# Side-chain replacements in a minibinder against a COQ10 START domain protein

The binder covered a face of β-strands and adjoining loops on its target, a coenzyme Q-binding protein COQ10 START domain-containing protein from Actinophytocola. This surface mixed nonpolar patches with charged side chains, many of them basic.

Target sequence: MTELSIWTARRSVTIAAPPRRVYQLVADIDRWPALFGAVRAVEHLGVDATGERLRLWGTVGGRTGSWLSSRAANPKRLQVRFRHESVLPPLVSLGGLWLVVPKGGGSHVELAHYFRVVDDSPAEASRLEQVIAATSGTLLASLREAAEGRWLPLAQPVEVMPA

Starting binder, 63 residues in three helices: VSDIEEDVEEEAELIRYFFGDDESVQFEVLRMRYEVVKKYSDDPELLKDEEDLFDAFLKRIRR

The two are predicted to dock like this:
């Protein structure tokens, strides 16, 4: 049997926020349209033994559309696994993992994608890795902004009044 | 111990569902998790937990 190789695209970010709060932002799919600019809406399609099935609406690469996805959150390990079920060639499969790790009072967040490409084409795999990694970087930057925004000093000084 | 064996079984099933039934993918996912925790975390209990999970998975696939 000729099984297609797995290719990986990974990006990470350090976030100055507690790991559980960061994890909750990732795990709470209904907040994703407010969190990620690429996601316009989330439609819940059902829950089964393995997780939740979703339709994500958004714009990727200038194209507006939707994607079927499955996900499972693991609160014990601060992880969210996902698989996109409606991929287009040259992708054969695309899945991934959000991993939140405690680091010095804050968090290290890894977003890893695992994918297969038609014919194990190294050129297509390299191109897709670059696109996926760039998208991941944008998602991680948005996550950091949202998570760290909640730690802005609560005491906005009273002198933030109109001056 | 018994928690780690249950964790290994649950992880293998979820990896199979999300990434396919290829043991090399299961290995790569668990190895990545261990390596990320080892590289970035200052929590020694977390590192031990991930190391134990990865080691238990290796025992599972060597049969």

All structures and affinity comparisons here came from computation, not measurement. Each mutant was made from and compared with the baseline, the best design up to that point.

## Y17K

Y17, in binder helix 1, lay against target T50 and S70, hydrogen bonding to S70 and, through its backbone, to R83. With lysine there, predicted affinity was essentially unchanged. K17 lost S70 but kept the other interactions and bonded to the backbone of target A49, suggesting that the ring was dispensable.

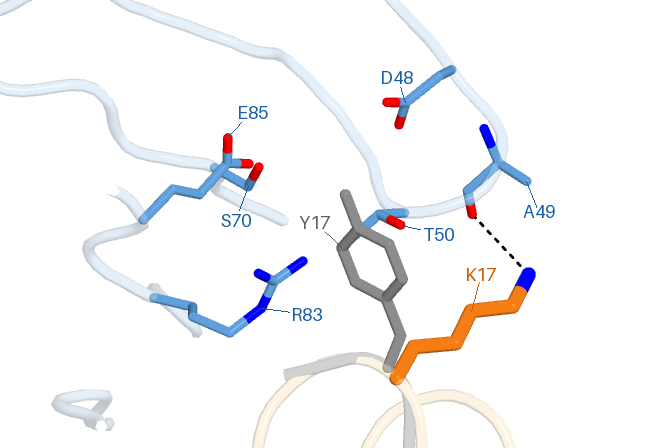
Y17K near target A49, T50, S70 and R83, with the old side chain gray, the new one orange and target residues blue. These views use one predicted model apiece and draw its polar contacts as dashes; the text goes by what most predictions agree on, which may be fewer bonds.

## L46F

L46, in binder helix 3, touched target P102. Phenylalanine gave a much higher predicted affinity. The ring reached target R77, L78 and V101 as well as P102, and binder V37 and D49 gained contacts with target L99 and R77, respectively. The larger side chain probably covered a nonpolar patch that leucine only skirted. L46F entered the baseline.

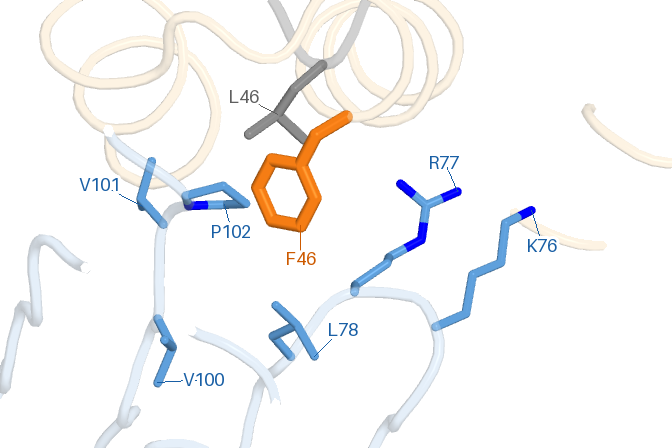
L46F with target R77, L78, V101 and P102.

## E11S

Binder E11, in helix 1, formed a salt bridge with target R81. Predicted affinity was lower with serine. S11 hardly reached R81, and the bridge between binder D22 and target R116 also disappeared. A short, neutral side chain apparently could not replace a long acid on this basic surface.

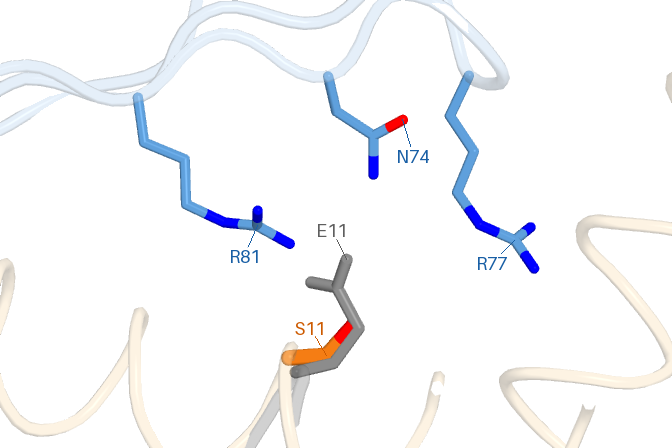
E11S beside target N74, R77 and R81.

## M32F

M32, in binder helix 2, rested on target R10. Replacing it with phenylalanine made little difference to predicted affinity. F32 additionally touched target L97, E110 and A112, so broader contact alone did not ensure a gain.

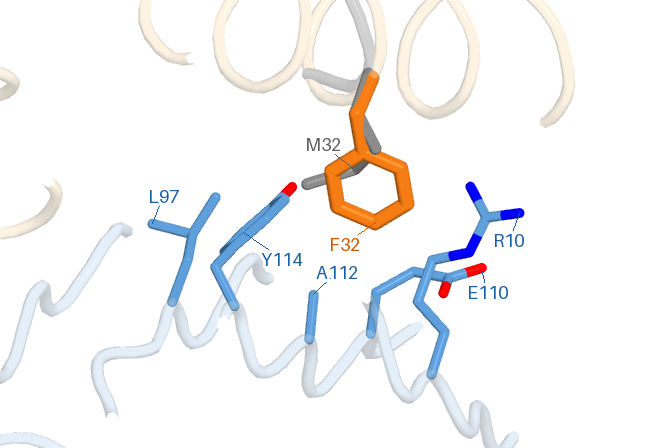
M32F among target R10, L97, E110, A112 and Y114.

## D43N

D43, in the loop before binder helix 3, lay against target P102. The asparagine mutant had about the same predicted affinity. N43 kept the contact, which presumably did not depend on charge.

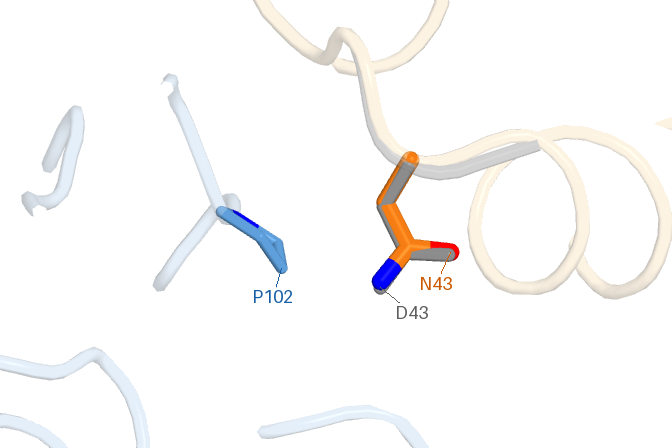
D43N next to target P102.

## F19H

Binder F19, in helix 1, contacted target R81, G95, G96 and Y114, and its backbone hydrogen bonded to R116. Histidine raised predicted affinity. H19 retained the G95, G96, Y114 and R116 interactions and hydrogen bonded to R81, so a flat ring with polar atoms may have suited the site better.

Nearby, binder E11 gained interactions with target R77 and Q79, and binder I15 met target R81, while binder D7, L14 and Y17 lost interactions. These shifts may also have contributed. F19H joined L46F in the baseline.

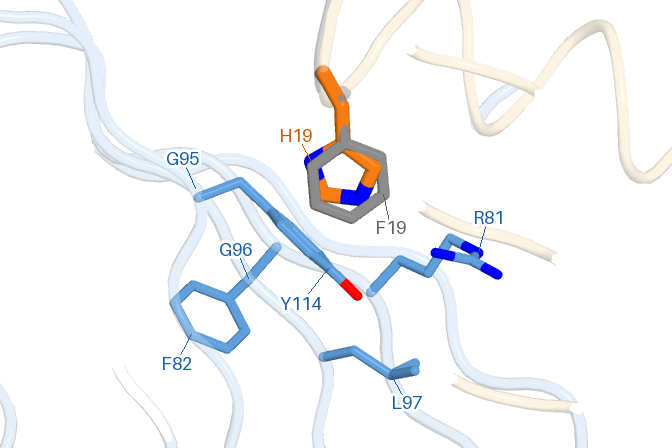
F19H with target R81, G95, G96 and Y114.

## F18Y

F18, in binder helix 1, nestled against target S70, R71, A72, R81, F82 and R83. Tyrosine left predicted affinity about level. Y18 kept these contacts and added hydrogen bonds to the target backbone at T50, R71 and A72. Their benefit may have been offset by the cost of removing water from the hydroxyl.

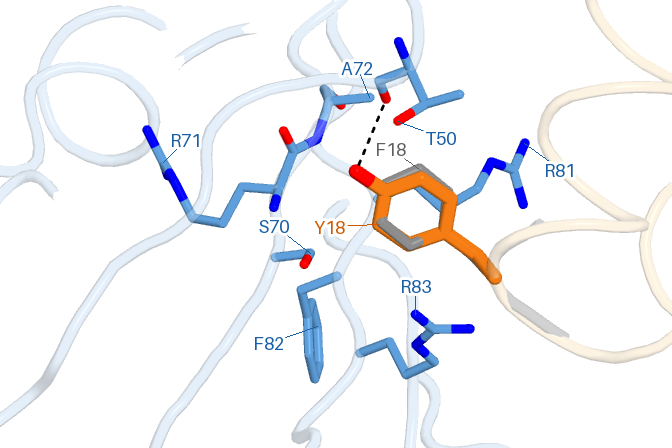
F18Y against target T50, S70, R71, A72, R81, F82 and R83.

## F46S

In the baseline, binder F46 covered target L78, V101 and P102. Predicted affinity was much lower with serine. S46 made no consistent target contact, and binder S41 and D43 lost their hold on target P102. The ring probably both covered the patch and steadied the neighboring binder loop.

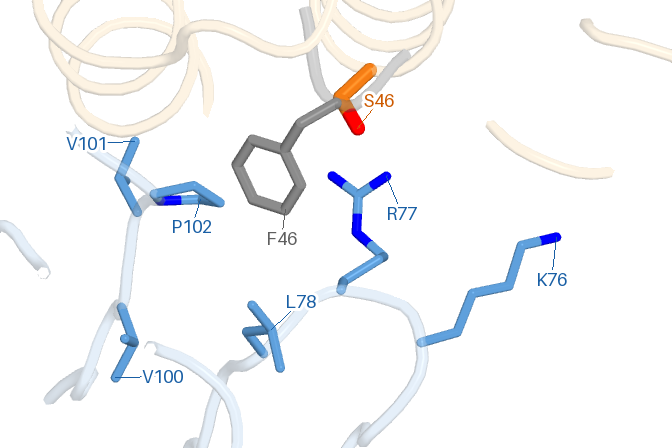
F46S near target L78, V101 and P102.

## E11D

Binder E11 now formed salt bridges with target R77 and R81 and a hydrogen bond with Q79. Shortening it to aspartate lowered predicted affinity. D11 retained only the R81 bridge, and binder R33 lost interactions with target R77. Taken with E11S, this suggested that the position needed reach as well as negative charge.

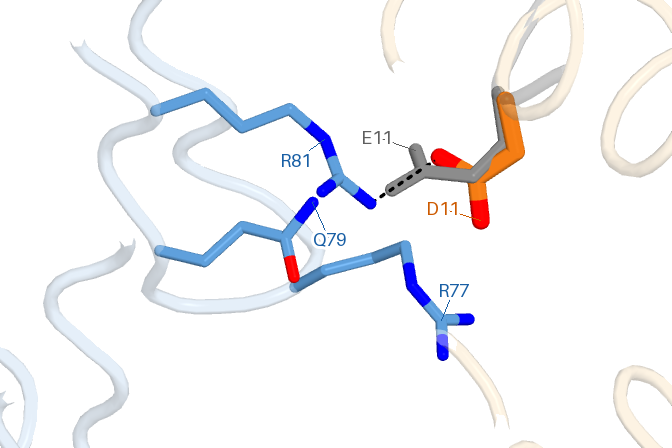
E11D with target R77, Q79 and R81.

## E50R

E50, in binder helix 3, formed a salt bridge with target R77. The arginine mutant had lower predicted affinity. R50 bonded to the backbone of R77 but brought like charges together, a likely source of the loss. Target R77 gained bridges to binder D7 and D49 while losing the one to binder E11.

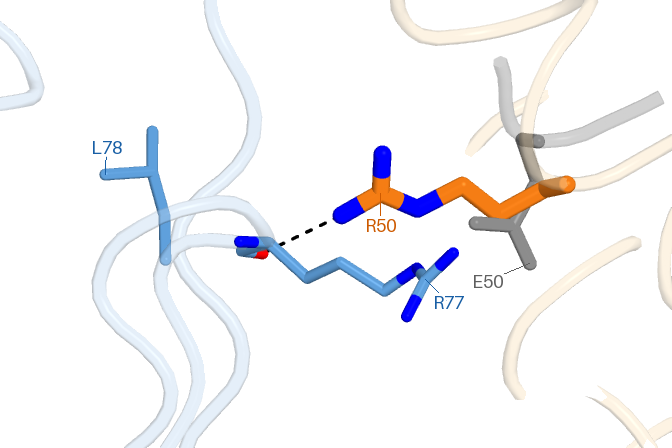
E50R beside target R77 and L78.

## F46A

Alanine replaced the binder F46 ring that lay over target L78, V101 and P102. Predicted affinity fell sharply. Like serine, A46 had no lasting target contact, and binder S41, D42 and D43 lost interactions. Because alanine is nonpolar, missing bulk explained both results better than serine's polarity did.

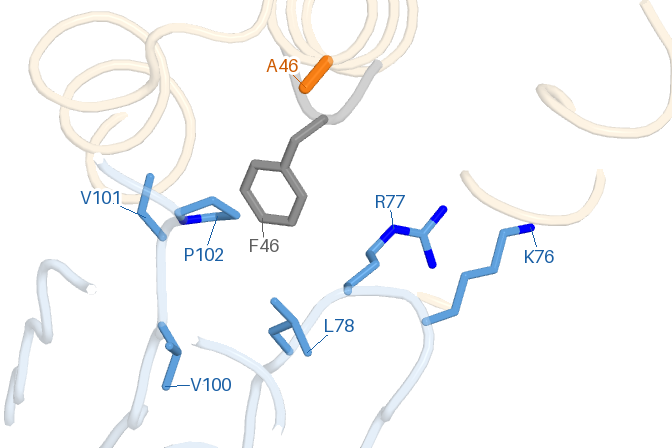
F46A near target L78, V101 and P102.

## Y40E

Y40, at the end of binder helix 2, leaned on target H108. No clear change in predicted affinity followed its replacement with glutamate. E40 still touched H108 and formed a salt bridge with target K103, which may have been too exposed to water to add much.

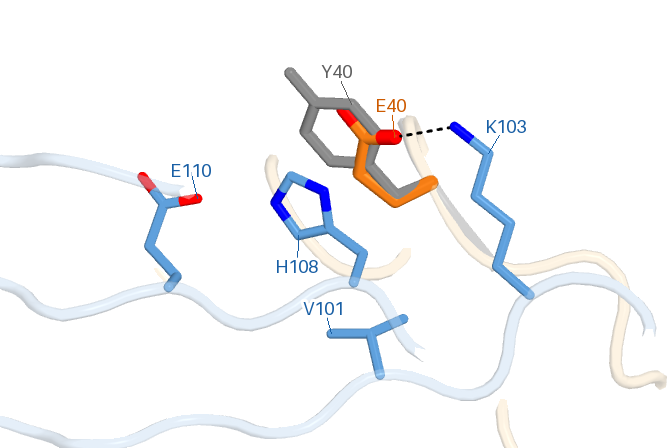
Y40E with target K103 and H108.

## F46L

This replacement exchanged binder F46, on target L78, V101 and P102, for the original leucine while keeping H19. Predicted affinity was far lower. L46 reached only P102, and binder D42, D43 and L53 lost target contacts. Even a sizable aliphatic side chain seemed unable to span the patch as the ring did.

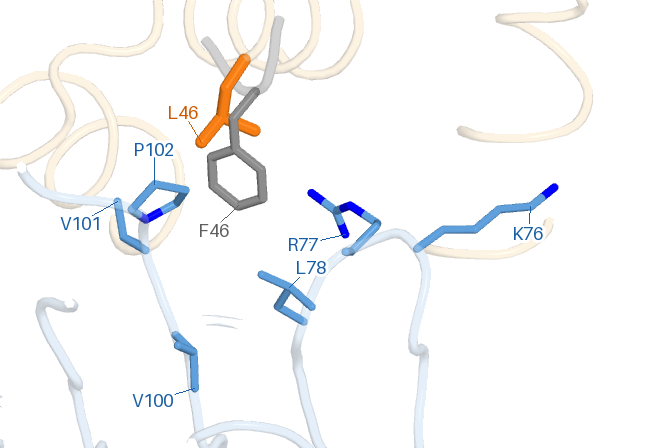
F46L near target L78, V101 and P102.

## G20E

G20, in the loop after binder helix 1, only grazed target R116. Glutamate produced a large drop in predicted affinity. E20 formed a salt bridge with target R83, but the H19 hydrogen bond to target R81 was lost, as were the bonds of binder E11 and R33 to target R77. Glycine may have allowed a turn that positioned the binder's helices.

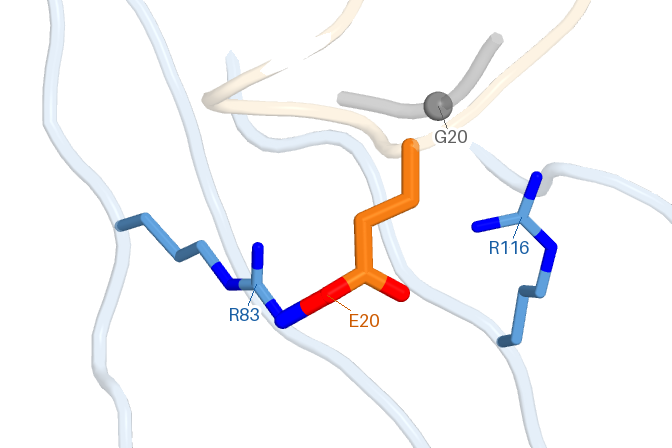
G20E with target R83 and R116.

## E50D

Binder E50, paired with target R77, was shortened to aspartate. Predicted affinity stayed about the same. D50 preserved the salt bridge. Together with E50R, this implied that charge mattered more than length here, unlike at binder position 11.

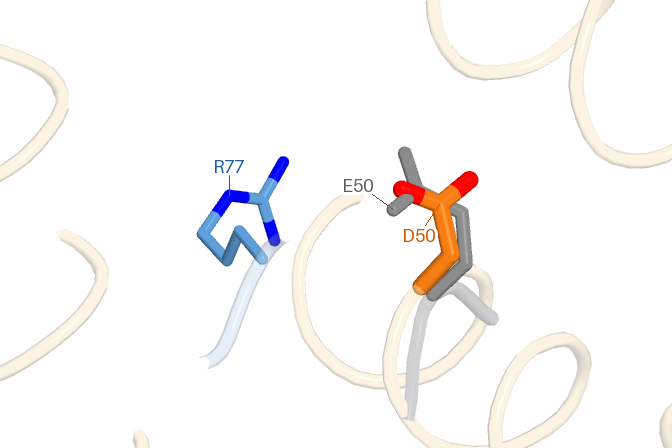
E50D beside target R77.

## R33W

R33, in binder helix 2, lay against target R77 and L99 and hydrogen bonded to Q79 and the R77 backbone, despite sharing R77's charge. With tryptophan, predicted affinity was much lower. W33 touched only R77, and binder E11, I15 and H19 also lost interactions. The rigid ring probably could not reproduce arginine's reach and hydrogen bonding.

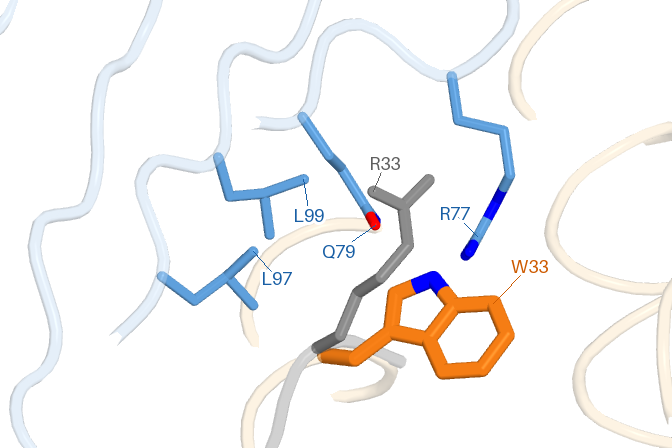
R33W among target R77, Q79, L97 and L99.

## V25E

V25, early in binder helix 2, touched target I6. Predicted affinity dropped steeply with glutamate. E25 kept that contact and formed a salt bridge with target R116, but binder E11 and R33 lost bonds to target R77, and binder H19 left target G95. A charge against the nonpolar I6 may have cost more than the bridge returned.

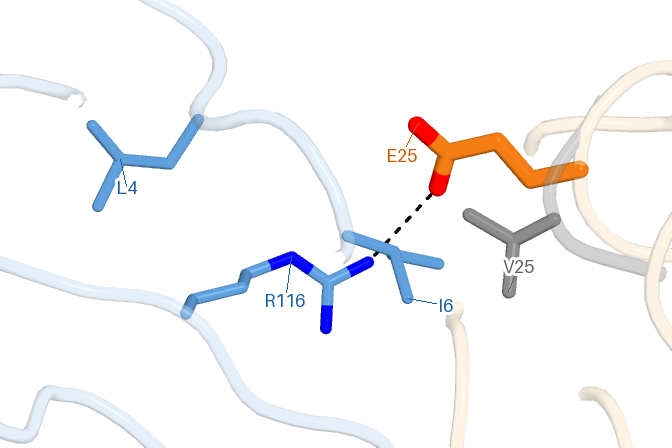
V25E with target L4, I6 and R116.

## Y40F

Binder Y40, resting on target H108, was replaced by phenylalanine. The mutant and the baseline were similar in predicted affinity. F40 maintained the contact, as glutamate had, suggesting that neither the hydroxyl nor the ring was essential.

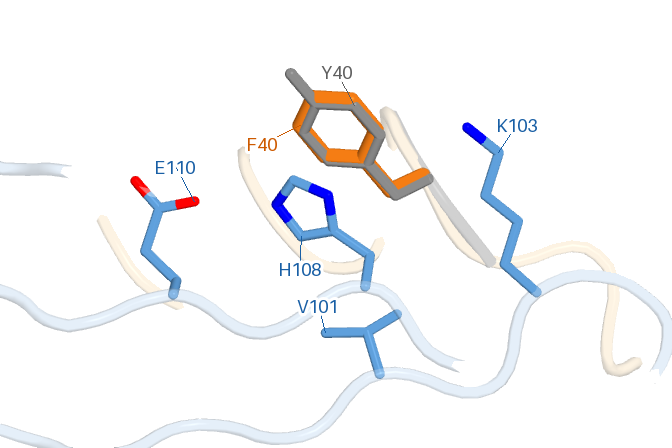
Y40F with target K103 and H108.

## The best design

The best design was F19H/L46F. Its predicted affinity was much higher than that of the starting binder, and its interface was modelled with confidence.

Final binder sequence: VSDIEEDVEEEAELIRYFHGDDESVQFEVLRMRYEVVKKYSDDPEFLKDEEDLFDAFLKRIRR

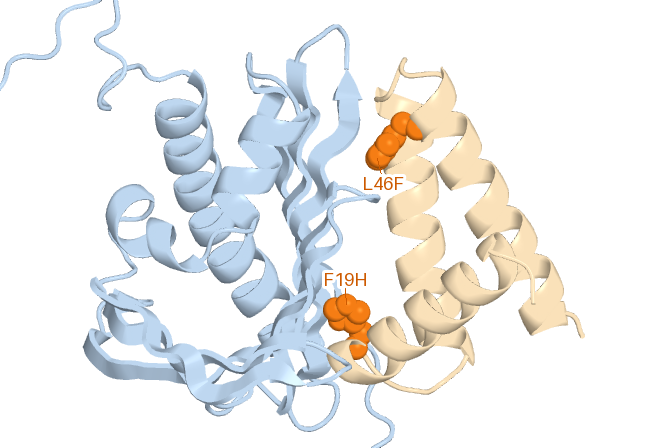
The whole final complex, with the target pale blue, the binder pale orange and the F19H/L46F side chains as orange spheres.

## What the predictions favored on this target

The clearest preference was for a large aromatic side chain at binder position 46, across target L78, V101 and P102. Leucine, alanine and serine all fell far short of phenylalanine. At binder position 19, histidine was favored, offering a ring against target G95, G96 and Y114 and a hydrogen bond to R81.

The target's R77, Q79 and R81 favored a polar network: a long acid at binder position 11, an acid of either length at 50, and arginine rather than tryptophan at 33. Binder position 18 sat in an extensive site that accepted phenylalanine or tyrosine, while positions 17, 32, 40 and 43 tolerated the replacements tried.

The predictions argued against shortening binder E11, placing a positive charge at binder position 50, or putting glutamate in place of binder G20 or V25. Although this surface was rich in basic residues, added salt bridges did not raise predicted affinity at binder positions 20, 25 or 40. Keeping the glycine in the turn, the nonpolar contact with target I6 and the existing polar network was the favored course.